The target was ATP/GTP-binding site motif A, from Alphaproteobacteria.

Target sequence: MTRSLRIARFSAIFIIAGSMAAEAAPTLQMHRAVYDLTLGRTQPVSDITGIRGRMVVEWRGGPKCGGYTSLQRVVTHVTGVDDDSVSNDVRLSYWEAADGDQFTFTRTEYTNGQLTGQEEGSAERDKNGGSVRVFREGDEPLAMPGDVLFPIAYNLALIEKAQAGQRVFSRALFDGTEPGENPTTAFIGKPLSKQWVGEGVEVEGEGKSLSAMRPWPVRISYFDPADREGVPSFEMGYVLFPNGIAAELTLDYLDVQLKGRLSELTYFAPDSC

Starting minibinder sequence: MSPEQRRKLLLFLIYLRARRRWGEEEFPDYDEDLYEVFGLYDENGNRLTYEEYIELIKKYFPFLFFFFFFYR

The predicted pose of the binder on its target:
Amino acid sequence: MTRSLRIARFSAIFIIAGSMAAEAAPTLQMHRAVYDLTLGRTQPVSDITGIRGRMVVEWRGGPKCGGYTSLQRVVTHVTGVDDDSVSNDVRLSYWEAADGDQFTFTRTEYTNGQLTGQEEGSAERDKNGGSVRVFREGDEPLAMPGDVLFPIAYNLALIEKAQAGQRVFSRALFDGTEPGENPTTAFIGKPLSKQWVGEGVEVEGEGKSLSAMRPWPVRISYFDPADREGVPSFEMGYVLFPNGIAAELTLDYLDVQLKGRLSELTYFAPDSC
Amino acid sequence: MSPEQRRKLLLFLIYLRARRRWGEEEFPDYDEDLYEVFGLYDENGNRLTYEEYIELIKKYFPFLFFFFFFYR
């Protein structure tokens, strides 16, 4: 059997940011953000020699709509030794209730133009808050701990901790990319002391608005619930703005790192249903 | 080393990666909140120093230490 190129498994990578900075109520910034993806560092044994890609994140809705619609699309072209290559196109579509108790998800994956994955489901929190159940067609419901957060609620909680000056945030996340939840630990730094000026290329659209804010640097580690003492399966680093925008992304798999540079930012009206 | 101690050491390594990227101003020396997450103690009950953590990381995770801090 010929050894295949070990191309980084490129599951959907989620930059999910929420914005509830204070009780004096910054509104959630509904937006579309585009990131240019490139290869960062690799382990010496990696067969990957190049990655180019694009990530688009879009949020719409808000509490007056009963919740949020989130879209994410990650397209990558991965090259390796011997000129082998793979193209991936992962599409995620979410609805999340504003109270954090209901979540729906759809994931569609293409590899080299061929449909290689498609899944949809929903999750709901018990009325007593003791568990969260995930429903997928053809499967028995899967139970998760009642304190699991969905993506919008997770990012809101992260921003709330950052605003409060907390340095660590540990909470499980369910975003539909795995059968069940991922425990996480996030380290939150102090706000950057200097004005944010981008990453060498001007951000189209609303990018200049970011210079009026001081973001927190954040590093989040994702763990496997079945291996509580294991090495994190994925880590994410970025600067988080108080309105929920993220920039300066790193997406760290064990054997490969991606970098995401914010290149376009468009704002949408809040609560547009 | 126990599984719990191993996890705490890994979380300290992750904190160091954030500090290496962003700096000491944003990620200063750890304190009580961080001890809840990755605090380790010696046989006398004293908190480990950064140097002691580094020596443990080099001993138990030499490949990850090299990759995370020196191979870029």

Every structure and binding outcome here was predicted by computation, and none was measured.

The first variant changed the binder's I to L at position 14 and E to D at position 26, and the pair was predicted to hurt binding. In helix 1, L14 kept target F187 but traded R219 for T185 and F223. In the following loop, the shorter D26 still reached target P217 but lost L192 and a backbone hydrogen bond with K190. The pose shifted, and the starting sequence remained the working design.

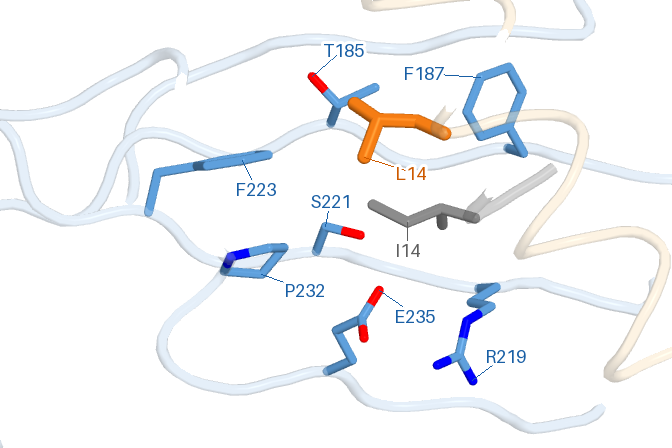
I to L at binder position 14, with the old side chain gray, the new one orange, and target residues including T185, F187 and F223 blue. Throughout, dashed lines are the polar contacts of just the one model drawn; the text follows the consensus of the predictions, so the two can differ.

L to K at position 11 with E to W at position 26: a far worse binder, by prediction. L11 had rested against target T185, and E26 against target L192 and P217. The variant could not be placed reliably, so there were no new contacts to show whether the added charge or the bulky ring mattered more.

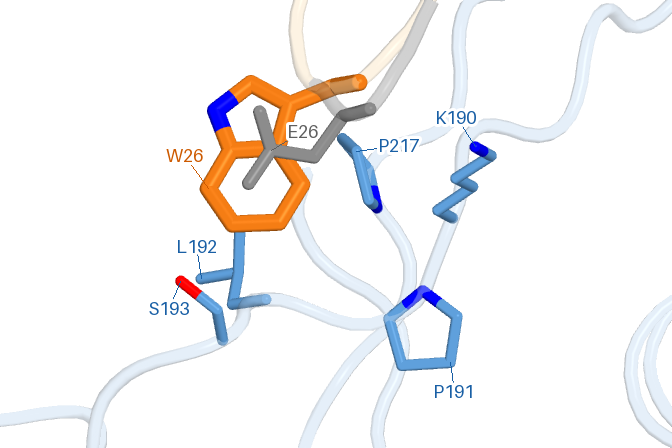
E to W at binder position 26, with target K190, L192 and P217.

With L to Q at position 11 and R to E at position 21, affinity was expected to decrease. Q11 stayed against target T185 and added a hydrogen bond to it. Farther along helix 1, R21 had hydrogen bonded to target T250 and the E248 backbone, whereas E21 formed a salt bridge with target R219 but lay near the like-charged D252. That repulsion may have offset the gains, though neither mutation was tested alone.

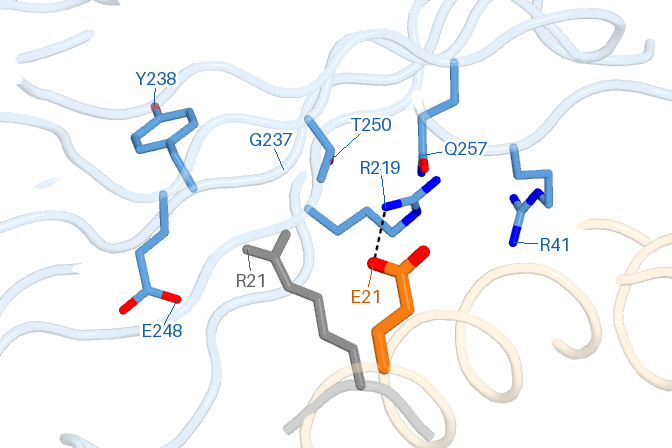
R to E at binder position 21, with target R219, E248 and T250.

The variant with F to L at position 67 was modelled as affinity-preserving. In helix 4, the ring had lain against target Q43 and P44, while leucine only grazed Q43 and L254. Binder L64 gained a contact with target V231, perhaps compensating. The working design kept F67.

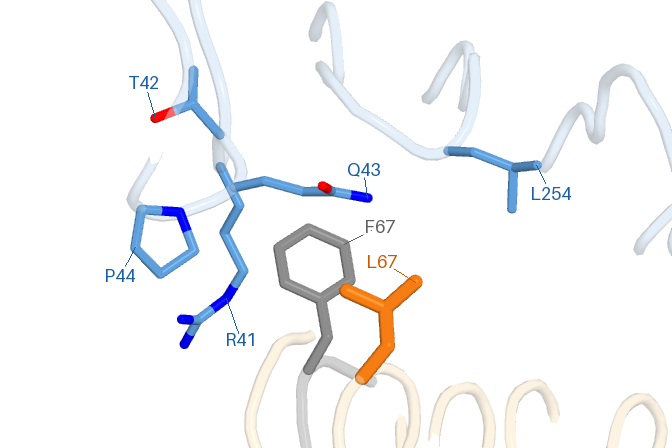
F to L at binder position 67, with target Q43, P44 and L254.

Here is what R to V at position 6 and W to R at position 22 did: they sharply lowered predicted affinity. R6 had only brushed target E229, but W22, also in helix 1, had nestled against target P217, Y238 and V239. No dependable pose emerged. Putting a charge on that largely nonpolar patch was the likelier problem, although the pair could not establish it.

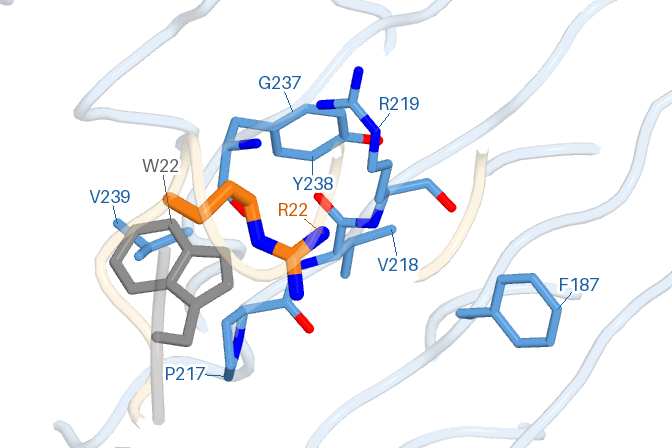
W to R at binder position 22, laid onto the earlier design's pose, with target P217, Y238 and V239.

The read on D to Y at position 31 was a loss in predicted affinity. This loop aspartate had formed a salt bridge with target R167, and tyrosine found no lasting contact. The cost could have come from removing the charge or from fitting a large ring into the loop.

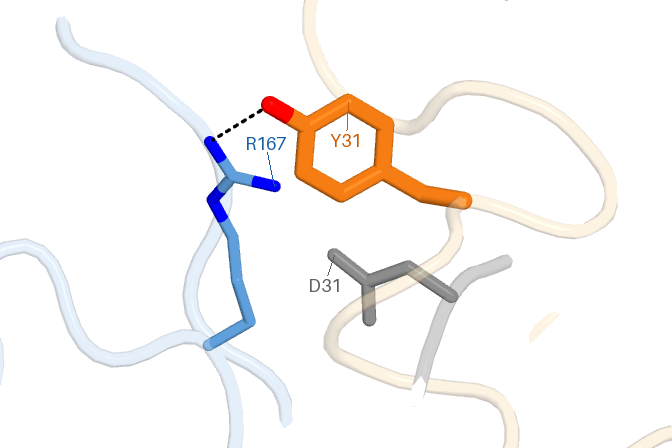
D to Y at binder position 31, with target R167.

Changing I to R at position 14 and E to Y at position 26 hurt computed binding. R14 touched target F187 and F223 and hydrogen bonded to the R228 backbone. Y26 kept target L192 and P217 but lacked the backbone bond with K190. The pose shifted, possibly to accommodate a long, charged side chain beside aromatic rings, but the two effects were not separated.

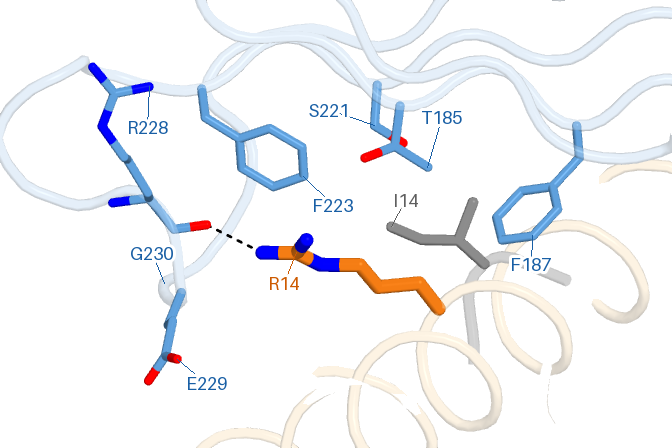
I to R at binder position 14, with target F187, F223 and R228.

A to M at position 18 with V to R at position 37: a much weaker predicted binder. The small A18 had sat against target R219, and V37, in helix 2, against target V168 and F187. Crowding at the first site or charge at the second could have been responsible, but there was no trustworthy pose to inspect.

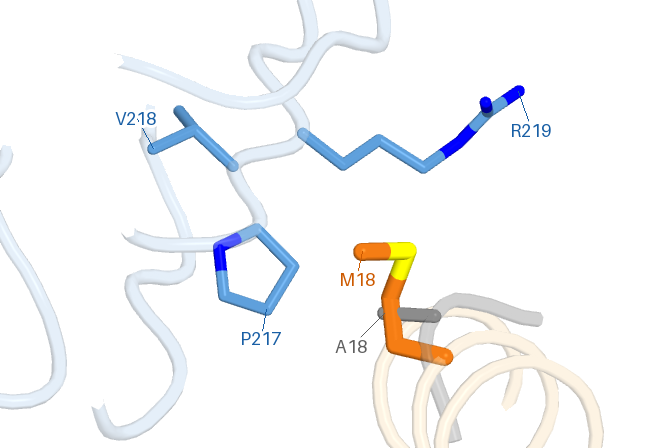
A to M at binder position 18, with target P217, V218 and R219.

With E to D at position 26 alone, affinity was expected to fall steeply. One methylene shorter, D26 again held target P217 while losing L192 and the K190 backbone bond. The pose moved, and binder R21 lost its hydrogen bonds and approached the like-charged target R219. Since the charge at position 26 was unchanged, reach or loop geometry seemed to matter. Why the loss had been milder alongside L14 was unclear.

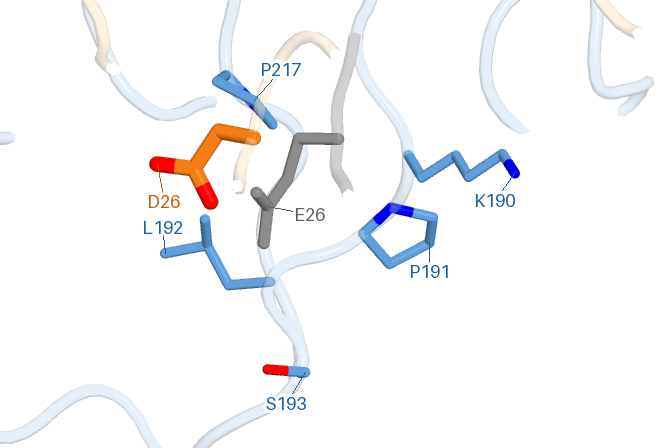
E to D at binder position 26, with target K190, L192 and P217.

The variant with D to Q at position 31 was computed to preserve affinity, although glutamine only skimmed target R167. The salt bridge therefore looked dispensable, and the earlier tyrosine had more likely suffered from its bulk or shape. The working design kept D31.

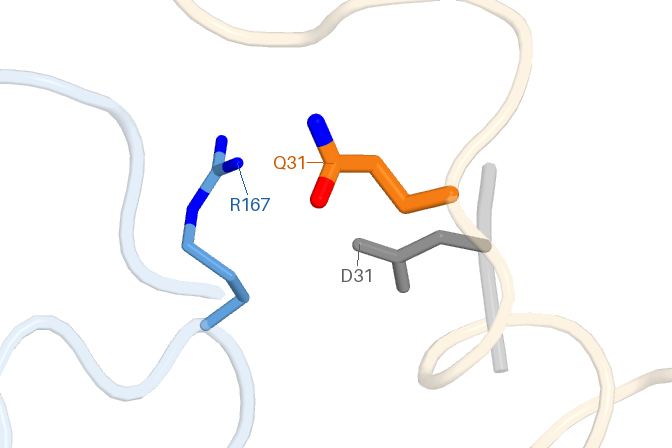
D to Q at binder position 31, with target R167.

Here is what A to P at position 18 did: it greatly lowered modelled affinity. Proline still touched target R219, as alanine had, but the binder adopted a different pose. Proline lacks the backbone amide hydrogen that helices use for bonding, so it may have distorted helix 1.

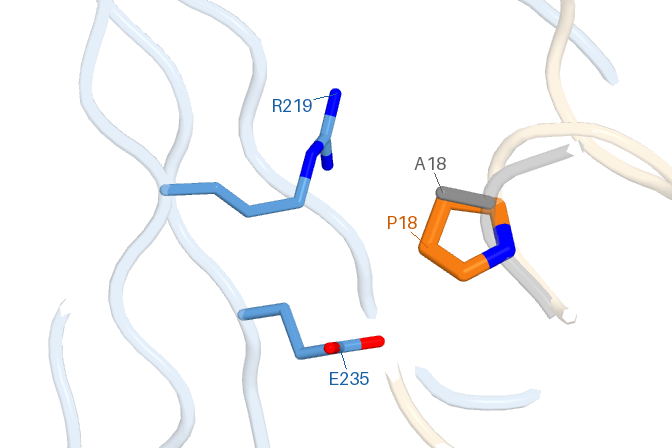
A to P at binder position 18, with the old binder laid onto the new pose beside target R219 and E235.

The read on F to Y at position 68 was a gain in predicted affinity. In helix 4, phenylalanine had scarcely reached target R41, whereas tyrosine hydrogen bonded to target E235. Binder R17 lost its salt bridge to that same glutamate, while binder F61 and F63 gained contacts with target V231 and Q43, respectively. The added hydroxyl plausibly gave an underused ring a polar anchor. This variant became the working design.

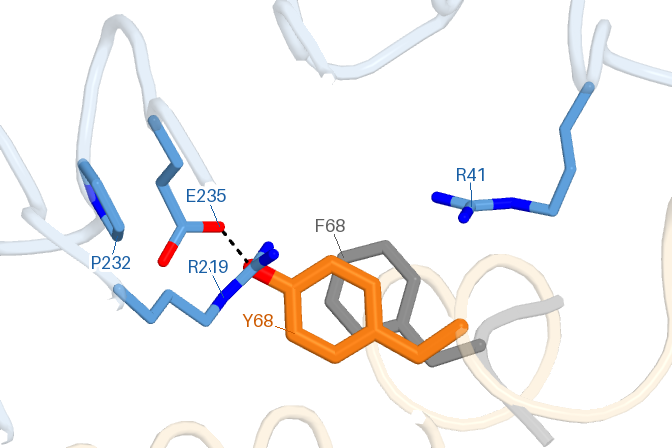
F to Y at binder position 68, with target R41 and E235.

Changing W to Y at position 22 and E to Y at position 26 was predicted to hurt binding badly. In the working design, W22 covered target P217, V218, G237 and Y238, of which the smaller Y22 kept only P217. Y26 retained the backbone bond with target K190, lay along K190 to L192 and hydrogen bonded to S193, but left P217. Altering both neighbors of P217 may have loosened that patch, though the contacts did not fully explain so large a loss.

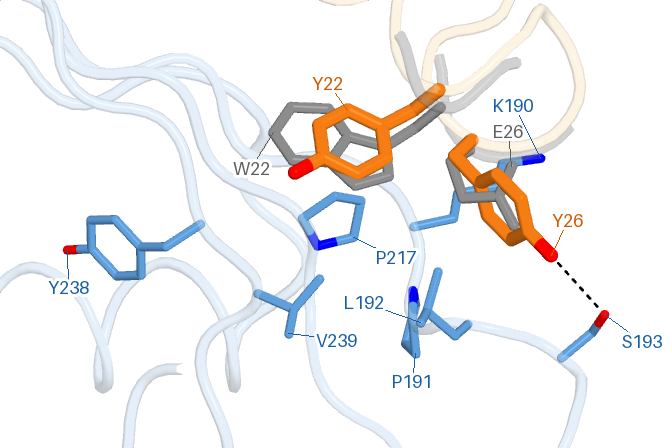
W to Y at binder position 22 and E to Y at position 26, with target K190, L192, S193 and P217.

The variant with Y to F at position 71 was modelled as affinity-preserving. Near the binder's C terminus, either ring leaned on target P44, and F71 added a hydrogen bond from its backbone to target R41. The hydroxyl seemed unnecessary here, and the mutation was not carried forward.

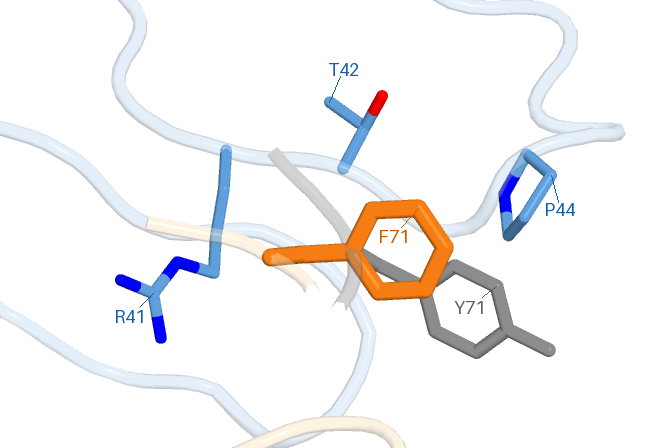
Y to F at binder position 71, with target R41, T42 and P44.

With V to Y at position 37, affinity was expected to decrease. Valine had touched both target V168 and F187, while tyrosine met only V168. A compact, branched side chain apparently fitted this nonpolar spot better than a long ring.

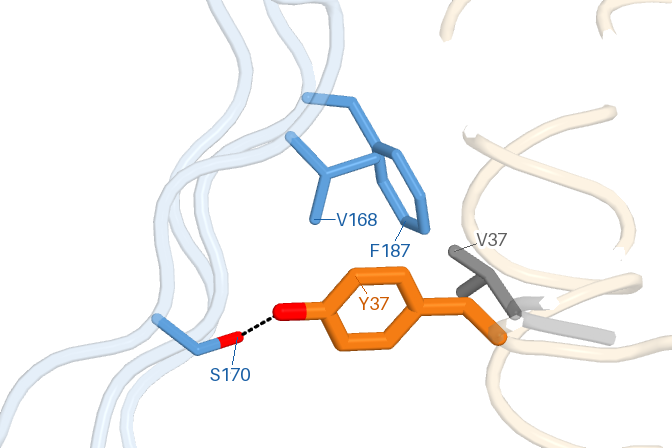
V to Y at binder position 37, with target V168, S170 and F187.

The variant with W to Y at position 22 and F to R at position 67 was computed to leave affinity about the same. This time Y22 reached both target P217 and V239. R67 touched target L254, replacing the ring's contacts with R41 to Q43, D255 and V256. Tyrosine at position 22 was thus tolerable in some settings and could not alone explain the earlier large loss. Neither mutation was kept.

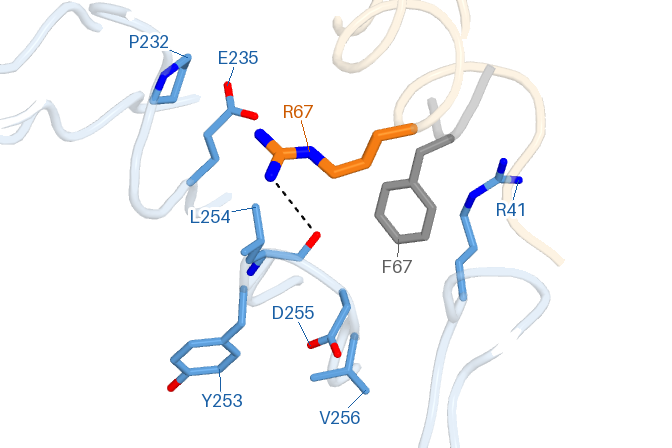
F to R at binder position 67, with target R41, L254, D255 and V256.

Here is what R to I at position 21 and E to Y at position 26 did: they raised predicted affinity. I21 gave up the hydrogen bonds to target E248 and T250 and settled against R219, removing a positive charge near that arginine. Y26 kept the backbone bond with target K190, lay across K190, P191, L192 and P217, and hydrogen bonded to the backbone and side chain of S193. Unlike the earlier Y26 variants, this one retained both I14 and W22, which may have helped seat the ring. The credit belonged to the pair, and both mutations entered the working design.

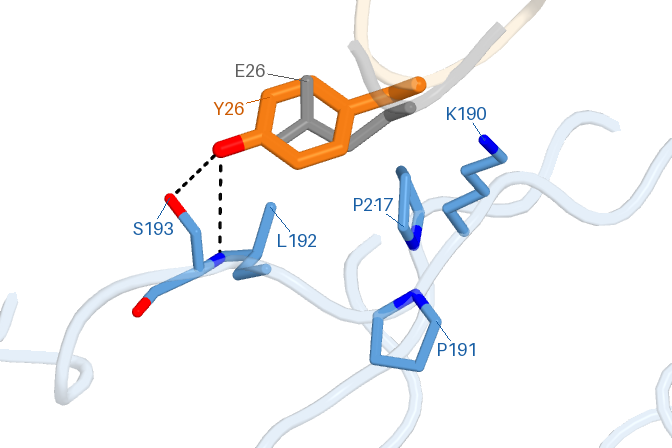
E to Y at binder position 26, with target K190, P191, L192, S193 and P217.

That design was the best overall and was predicted to bind far better than the start. It carried R to I at position 21, E to Y at position 26 and F to Y at position 68.

Final sequence: MSPEQRRKLLLFLIYLRARRIWGEEYFPDYDEDLYEVFGLYDENGNRLTYEEYIELIKKYFPFLFFFYFFYR

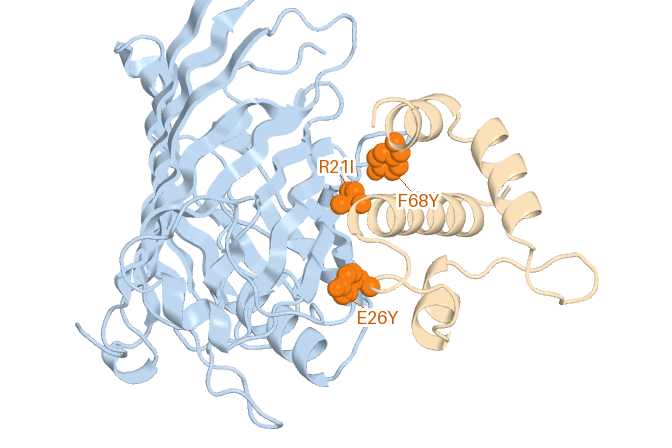
The whole final complex, with the target pale blue, the binder pale orange and the side chains that differ from the start as orange spheres.

The predictions favored a nonpolar binder face around target F187, supplied by I14, Y15, F27, L34 and F38, with compact V37 against target V168. Facing target R219, they favored a small, helix-friendly residue at position 18 and, in combination with Y26, an aliphatic one at position 21. Binder W22 and Y26 together covered target L192 and P217, with Y26 also bonding to the K190 backbone and S193. The only gain traced to a single mutation came from tyrosine at position 68, a hydrogen bond donor for target E235. Binder positions 67 and 71 were more forgiving, and position 31 accepted a neutral amide.

The predictions argued against proline at binder position 18, aspartate at 26, and tyrosine at 31 or 37. Less certainly, because the evidence came from paired mutations, they disfavored new positive charges at 11, 14, 22 and 37, glutamate at 21, and tyrosines at 22 and 26 together.